Mutants of a nanobody designed against YlbF

The target was the cell fate regulator YlbF (YheA/YmcA/DUF963 family) from Oscillospiraceae.

Target sequence: MNVIELTRQLGKAIQEDERYKKYEAACALNDTDTEIQNEIGKFNQMRQDLSVEMRKPDKDADRLTTLDHDIKELYEKIMAMPKMVEYNEAKADIDALMKSVYYILQQSANGEDPETCPAQAPSGCSGSCSTCGGCG

Starting nanobody, numbered sequentially along the chain: QVKLEESGGGLVQAGRSLRLSCAASEHTFSSYSNGWFRQAPGKERESVAVISNRLGRTSYADSVKGRFTISRDNAKKTLYLQMNSLKPEDTAVYYCAAIPGDPFGERSWGQGTQVTVSS

Structure prediction before any mutation:
């Protein structure tokens, strides 16, 4: 079996993973929650109102400050809604899985043993891996 | 951006039906969830029905449950809203929307189609 065929099998395994299934379900629930969708609509309208005010030659500084405050407050309200919390947790889990998948593949391409290399970069690595131990 | 064009609006008597269509002019239709939203004069735009691009899950505003049905045809890149047992309260401009995967991402909207329900 060649590399492309194995990669297609990996893709299938990803879609069978409980993290992927949880993420798929959370996306569908979030997208179809009418309260969340209405609140996001209000958020986007306020951002548009702020943008319009910012473009005025005689822009009202108090209105800008109020809109900025209200946008931040609405954002925090939306982020606290239960289905949004569940969405963000599910997204973090699938993102972590994919990061590990990419890391193992990257290490393999760099000559490391894929059976023994860590599934993720060691703690303490910056944007440059010059300070990282053994992970390349 | 996804271009969306609504059609099928009009004036109908209460108790009758209308079918709205929304044609997407771009090839990325299947990567978006889709929805119908409506806005009556002096009111905020509200979600009416949404269909997820994942798992086929649908939802409806309480005010339209059992009367409205959302569906999509990915091959035709078309979203539908079947509106049965129409009431005067359903009078609004109806908008088709493409909903991005990022919840806070900018939505794409059509120009809207007027639905007017007379008593």
């Amino acid at each position: 079996m060649n590399v492309i065929e194995l990669t297609r099998q990996l893709g299938k395994a990803i879609q069978e993973d409980e993290r992927y299934k949880k993420y798929e379900a959370a996306c569908a629930l979030n997208d179809t929650d009418t309260e969340i969708q209405n609140e996001i609509g209000k958020f986007n309208q306020m951002r548009q109102d702020l943008s319009v005010e910012m473009r005025k030659p005689d822009k009202d500084a108090d209105r800008l400050t109020t809109l900025d405050h209200d946008i931040k407050e609405l954002y925090e309200k939306i982020m606290a809604m239960p289905k949004m919390v569940e969405y963000n947790e599910a997204k973090a889990d699938i993102d972590a899985l994919m990061k590990s998948v990419y890391y193992i593949l990257q290490q393999s391409a760099n000559g490391e043993d894929p059976e023994t290399c860590p599934a993720q970069a060691p703690s303490g690595c910056s944007g440059s891996c010059s300070t990282c131990g053994g992970c390349g | 951006q996804v271009k969306l064009e609504e059609s099928g609006g009009g004036l109908v008597q209460a108790g009758r039906s209308l079918r709205l269509s929304c044609a997407a002019s771009e090839h990325t239709f299947s990567s978006y969830s889709n929805g119908w939203f409506r806005q009556a004069p002096g009111k905020e735009r509200e979600s009416v029905a949404v269909i997820s691009n994942r798992l086929g899950r649908t939802s409806y505003a309480d005010s339209v449950k059992g009367r409205f049905t959302i569906s999509r045809d990915n091959a035709k890149k078309t979203l539908y809203l079947q509106m049965n047992s129409l009431k005067p309260e359903d009078t609004a401009v109806y908008y088709c929307a493409a909903i991005p995967g990022d919840p806070f991402g900018e939505r794409s909207w059509g120009q809207g189609t007027q639905v007017t329900v007379s008593s």

All structures and binding outcomes here were computational estimates, and none was measured.

The first mutant, Ser59→Glu with Gly101→Ser and Phe104→Gln, was predicted to bind about as well as the starting design, which remained the parent. Glu59 lost a hydrogen bond to the target's Thr32 backbone, and Gln104 gave up the target's hydrophobic Ile78, Met79 and Met84. The pose shifted, however, and new hydrogen bonds, including those from Ser101 to target Asn30 and Asp31, may have compensated.

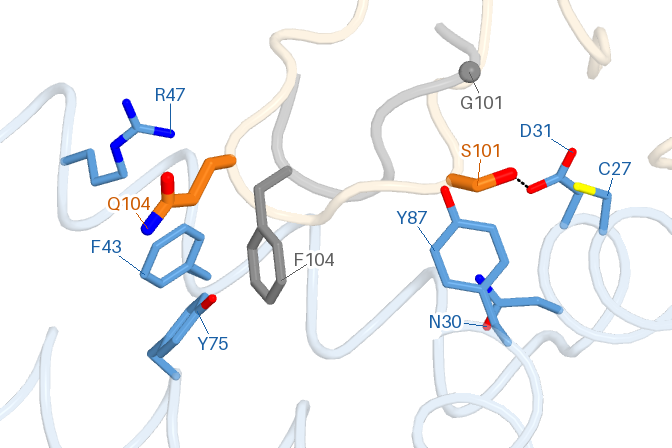
Phe104→Gln and Gly101→Ser, with old side chains in gray, new ones in orange, and target residues including Asn30, Asp31, Phe43 and Tyr75 in blue. Dashes in these pictures mark polar contacts in a single prediction; only those that persist from model to model count as bonds in the text.

Arg57→Ile, in CDR2, was predicted to tighten binding, and this mutant became the parent. Arginine had lain against the target's Ala28, Leu29 and Thr32, whereas isoleucine met Glu24 and Ala25, further back along the helix. The binder's Gly101 also gained a backbone hydrogen bond to target Tyr87. A compact hydrophobic side chain probably let the loop settle better on this helix.

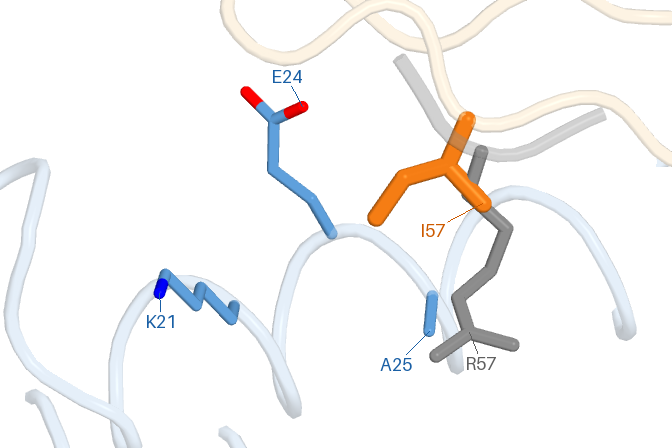
Arg57→Ile beside target Lys21, Glu24 and Ala25, with the old binder laid onto the new pose.

Ser52→Thr with Arg54→Val was predicted to be advantageous, and both mutations were carried forward. Thr52 kept serine's hydrogen bond to target Glu24 and added contact with Ala28, plausibly through its extra methyl group. Val54, like the arginine, rested against target Gln15 and Tyr20 and bonded to Glu24 through its backbone. Neither mutation was tested alone.

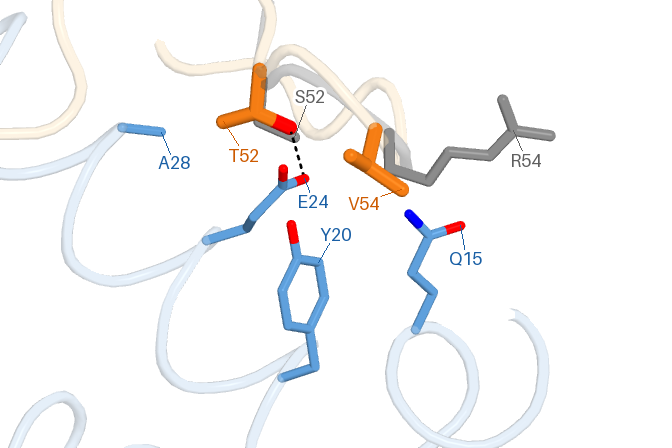
Arg54→Val and Ser52→Thr with target Gln15, Tyr20, Glu24 and Ala28.

Combining Val54→His and Arg107→Lys left predicted binding about the same, and the parent was kept. His54 held on to target Tyr20 and Glu24 but lost Gln15. In CDR3, Lys107 retained a hydrogen bond to target Gln37 without arginine's salt bridge to Asp31, which suggested that the bridge was dispensable.

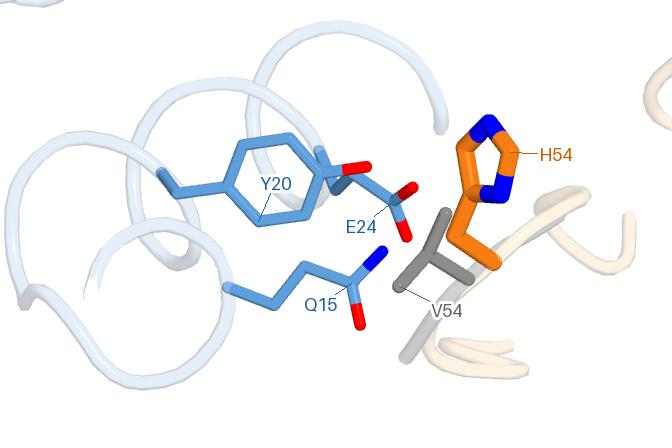
Val54→His near target Gln15, Tyr20 and Glu24.

The mutant carrying Val50→Tyr and Phe104→Tyr was predicted to bind more weakly and was dropped. Tyr50 gained a hydrogen bond to target Asp31, but the binder's Ser47 lost its bond to that residue's backbone, and Thr52 and Ser59 lost touch with target Ala28. Tyr104 traded target Met79 for Met84. Either crowding in CDR2 or a hydroxyl in a hydrophobic patch could have been responsible.

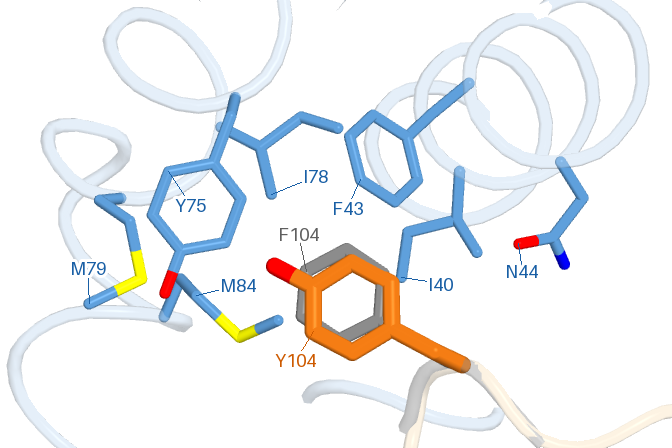
Phe104→Tyr among target Ile40, Phe43, Tyr75, Ile78, Met79 and Met84.

Together, Asn34→Met, Asn53→Arg and Arg107→Lys gave tighter predicted binding and a new parent. Position 34, in CDR1, had no lasting contact with the target before or after, and Arg53 only grazed target Tyr20 and Glu24, much as asparagine had grazed Glu24. Lys107 again kept the bond to target Gln37 and lost the Asp31 salt bridge. These contacts did not explain the gain.

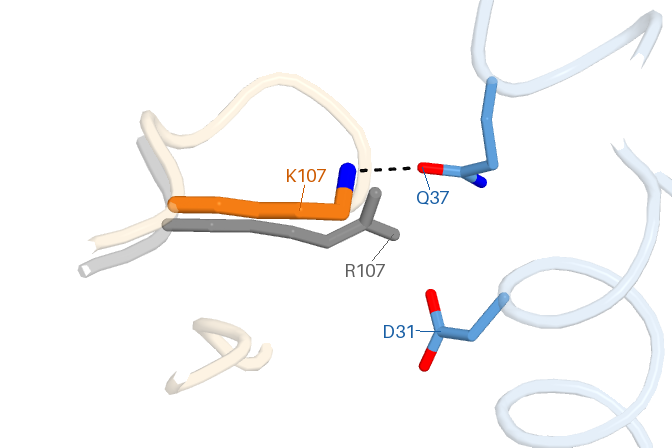
Arg107→Lys with target Asp31 and Gln37.

Ile57→Gln with Lys107→Arg was predicted to be damaging and was not kept. Gln57 made hydrogen bonds to target Glu24 and the Lys21 backbone in place of isoleucine's nonpolar contact with Glu24, while Arg107 restored the salt bridge to target Asp31. The added polar contacts may not have repaid the cost of taking those groups out of water.

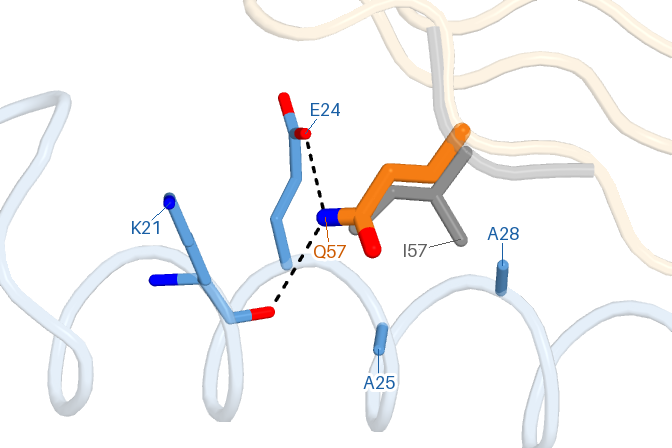
Ile57→Gln beside target Lys21, Glu24, Ala25 and Ala28.

Gly56→Arg was predicted to be tolerated, leaving the parent unchanged. Both residues only brushed target Glu24, so the long side chain probably stayed in solvent.

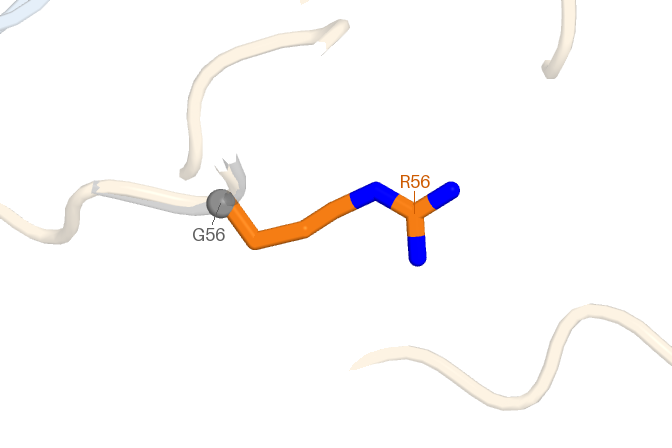
Gly56→Arg, with no target residue close enough to be drawn.

Weaker binding was predicted for the combination of Val54→Ile, Gly56→Glu and Ile99→Asn, so the parent stood. Ile54 reproduced valine's contacts. Glu56 stayed at the fringe of target Glu24, where like charges might repel, and Asn99 in CDR3 replaced isoleucine's close contact with target Asp31 by a hydrogen bond. The loss could not be assigned to one mutation.

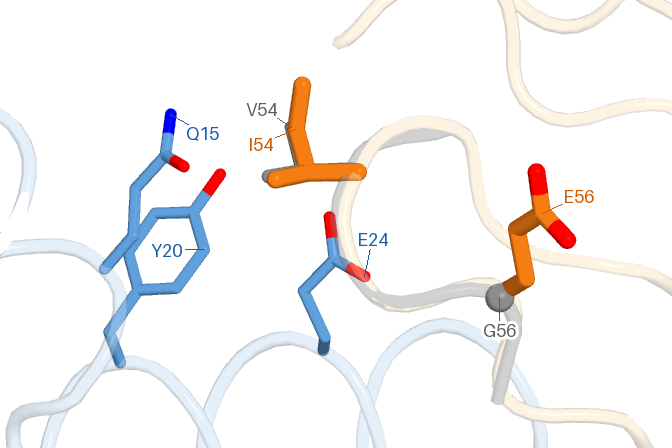
Val54→Ile and Gly56→Glu near target Gln15, Tyr20 and Glu24.

A mutant with Arg53→Asn, Leu55→Ile and Phe104→Trp was predicted to bind more weakly and was set aside. Position 53 remained peripheral, and Ile55 met the same target residues as leucine. Trp104 lost both the contact with target Met79 and the backbone hydrogen bond to Asn44. The larger ring may have fitted poorly, although the other mutations could have contributed.

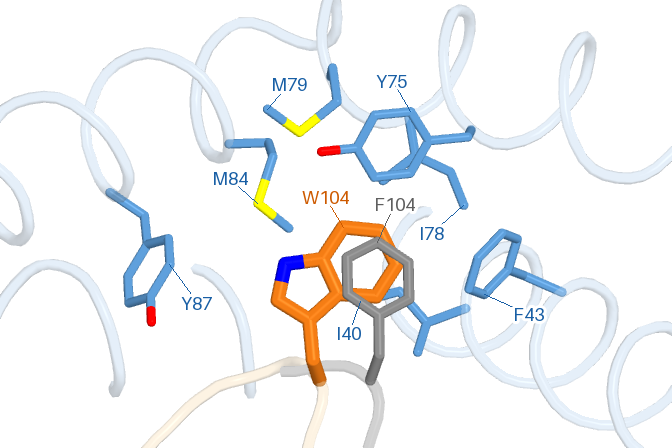
Phe104→Trp among target Ile40, Phe43, Tyr75, Ile78, Met79 and Met84.

Thr52→Tyr with Ser59→Leu was predicted to be severely damaging and was discarded. Tyr52 lost the hydrogen bond to target Glu24, bonding instead to Asp31 and the backbone of Cys27 and Ala28. Leu59 lost serine's bond to target Thr32. In the binder's framework, Glu46 and Ser47 let go of target Thr34, and Ser47 also of the Asp31 backbone, as though the bulkier residues had levered that edge away.

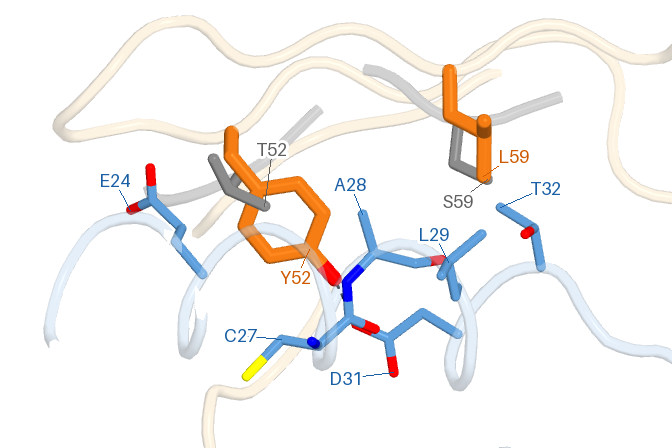
Thr52→Tyr and Ser59→Leu with target Glu24, Cys27, Ala28, Leu29, Asp31 and Thr32.

Arg53→Val made little difference to predicted binding, and the parent was retained. Valine skimmed target Glu24, where arginine had skimmed both Tyr20 and Glu24. The positive charge therefore seemed to contribute little.

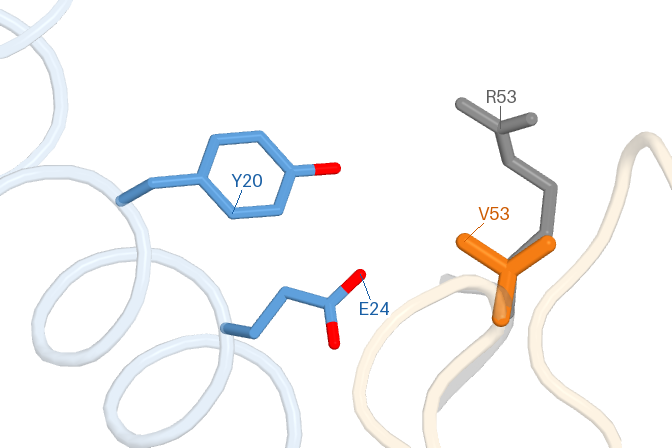
Arg53→Val near target Tyr20 and Glu24.

On its own, Ser59→Leu was predicted to weaken binding and was not adopted. Leucine kept contact with target Ala28 and Thr32 and added Leu29, but this apparently did not make up for the lost hydrogen bond to Thr32. The loss was smaller than when Thr52→Tyr accompanied it, implying that the tyrosine had done further harm.

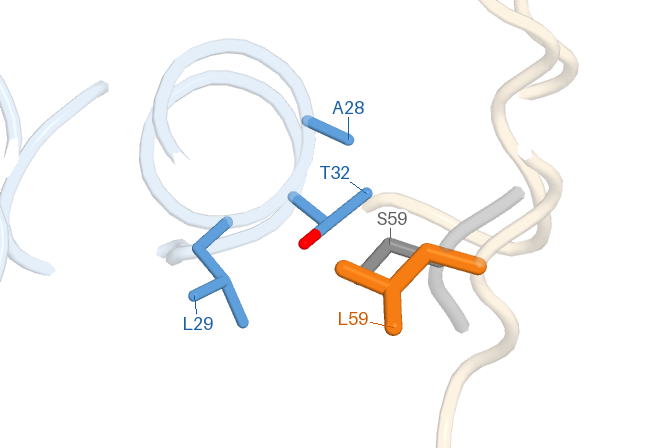
Ser59→Leu against target Ala28, Leu29 and Thr32.

The mutant combining Arg53→Tyr, Leu55→Ala and Pro103→Ser was predicted to bind far more weakly and was dropped. Tyr53 stayed marginal. Ala55 kept its backbone bond to target Glu24 but lost leucine's side-chain contacts with Tyr20, Lys21 and Glu24, and Ser103 scarcely reached target Met84 and Tyr87, where proline had nestled. Framework contacts with target Thr32, Thr34 and Asn38 were lost too. Removing nonpolar surface from two loops at once was a likely cause.

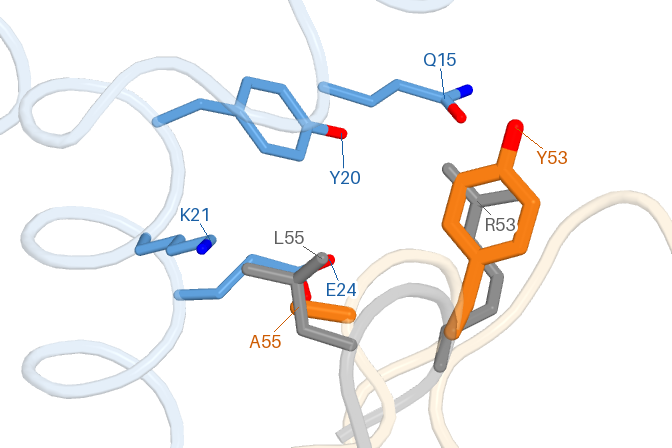
Leu55→Ala and Arg53→Tyr with target Gln15, Tyr20, Lys21 and Glu24.

Val50→Thr with Thr52→Asn was predicted to be damaging, so the parent stayed. Thr50 kept valine's contacts with target Asp31 and Thr32, though with a more polar side chain. Asn52 still hydrogen-bonded to target Glu24 but no longer fitted closely against it or Ala28, and the binder's Val54 lost its backbone bond to Glu24. A new backbone bond from binder Arg45 to target Asn38 seemingly did not offset these changes.

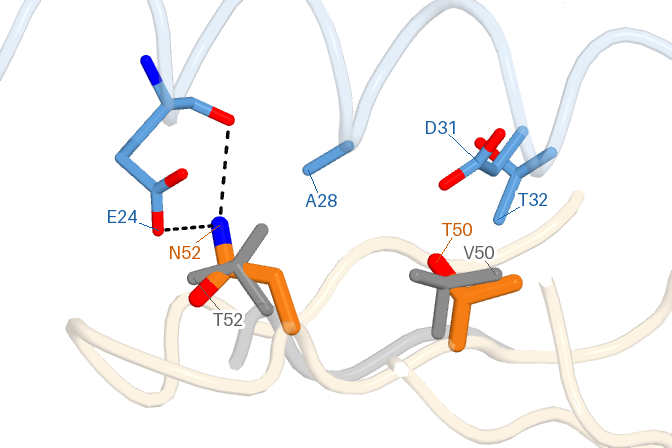
Val50→Thr and Thr52→Asn beside target Glu24, Ala28, Asp31 and Thr32.

Arg53→Gln was predicted to be neutral and was not carried forward. Glutamine made only glancing contact with target Glu24 and lost arginine's faint contact with Tyr20, consistent with a permissive position at the rim of the interface.

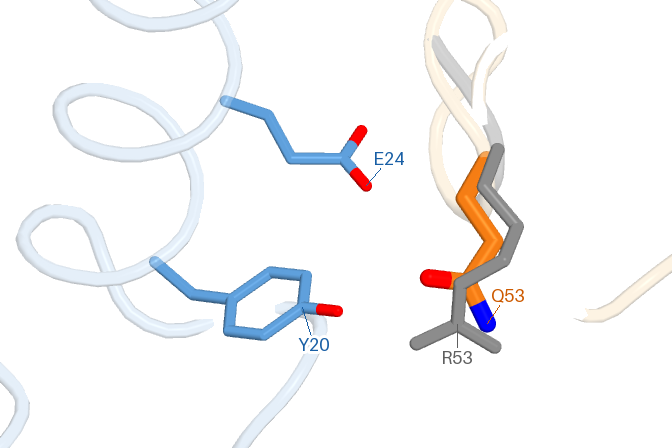
Arg53→Gln near target Tyr20 and Glu24.

With Leu55→Tyr, Pro103→Gly and Phe104→Ser, the nanobody was predicted to bind far more weakly, and the parent was kept. The mutant could not be placed reliably on the target, so its contacts were unknown. In the parent, Leu55 had covered target Tyr20 and Lys21, while Pro103 and Phe104 had occupied the hydrophobic patch around target Phe43 and Met84. Removing both CDR3 rings plausibly cost an anchor, though Tyr55 may also have mattered.

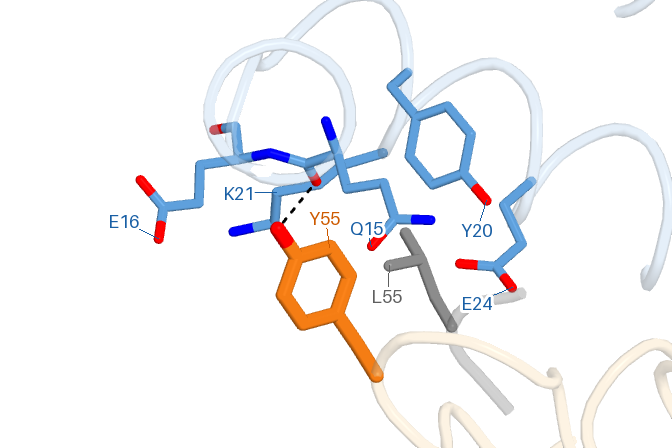
Leu55→Tyr with target Gln15, Glu16, Tyr20, Lys21 and Glu24.

Ile57→Val was predicted to be tolerated but did not replace the parent. The shorter valine only brushed target Glu24, Ala25 and Ala28, whereas isoleucine had sat firmly against the first two. A compact nonpolar side chain seemed to matter more here than the closeness of the contact.

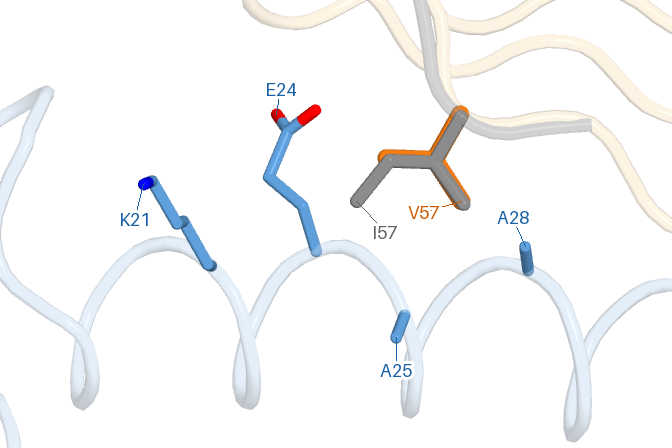
Ile57→Val beside target Lys21, Glu24, Ala25 and Ala28.

The best design carried Asn34→Met, Ser52→Thr, Asn53→Arg, Arg54→Val, Arg57→Ile and Arg107→Lys. It was predicted to bind far more tightly than the starting nanobody, with a confidently modelled interface.

Final sequence: QVKLEESGGGLVQAGRSLRLSCAASEHTFSSYSMGWFRQAPGKERESVAVITRVLGITSYADSVKGRFTISRDNAKKTLYLQMNSLKPEDTAVYYCAAIPGDPFGEKSWGQGTQVTVSS

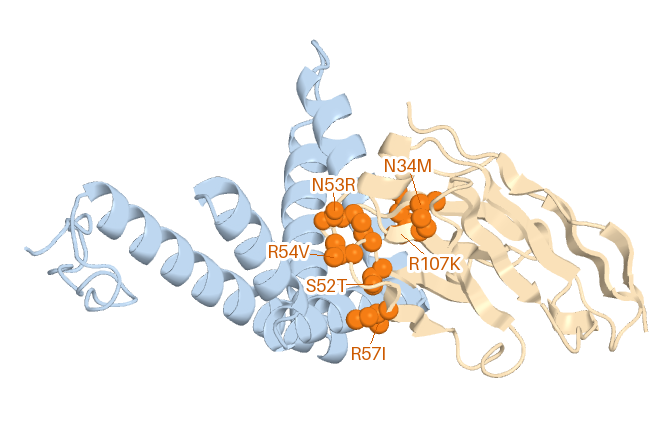
The whole final complex, with the target in pale blue, the binder in pale orange and the side chains that differ from the start as orange spheres.

Overall, the predictions favored a binder that laid compact CDR2 side chains along the target helix from Tyr20 to Thr32. That meant nonpolar residues at Val50, Val54, Leu55 and position 57 (isoleucine or valine), and small hydroxyl residues at Thr52 and Ser59 to bond with target Glu24 and Thr32. In CDR3 they favored Pro103 against target Met84 and Tyr87, and Phe104 among target Ile40, Phe43, Tyr75, Ile78, Met79 and Met84, although these positions changed only alongside others and one Gln104 mutant held level in a shifted pose. Binder Ile99 and Lys107 met target Asp31 and Gln37, and framework residues Glu44, Glu46 and Ser47 held the target between Asp31 and Asn38. Binder position 53 accepted varied residues, and position 56 accepted arginine.

The predictions disfavored arginine at binder position 57 and leucine at 59. Within combined mutants, they also went against tyrosine at 50 or 52, tyrosine or tryptophan at 104, and trimming Leu55 or Pro103. Extra hydrogen bonds or salt bridges were no reliable substitute for a close fit.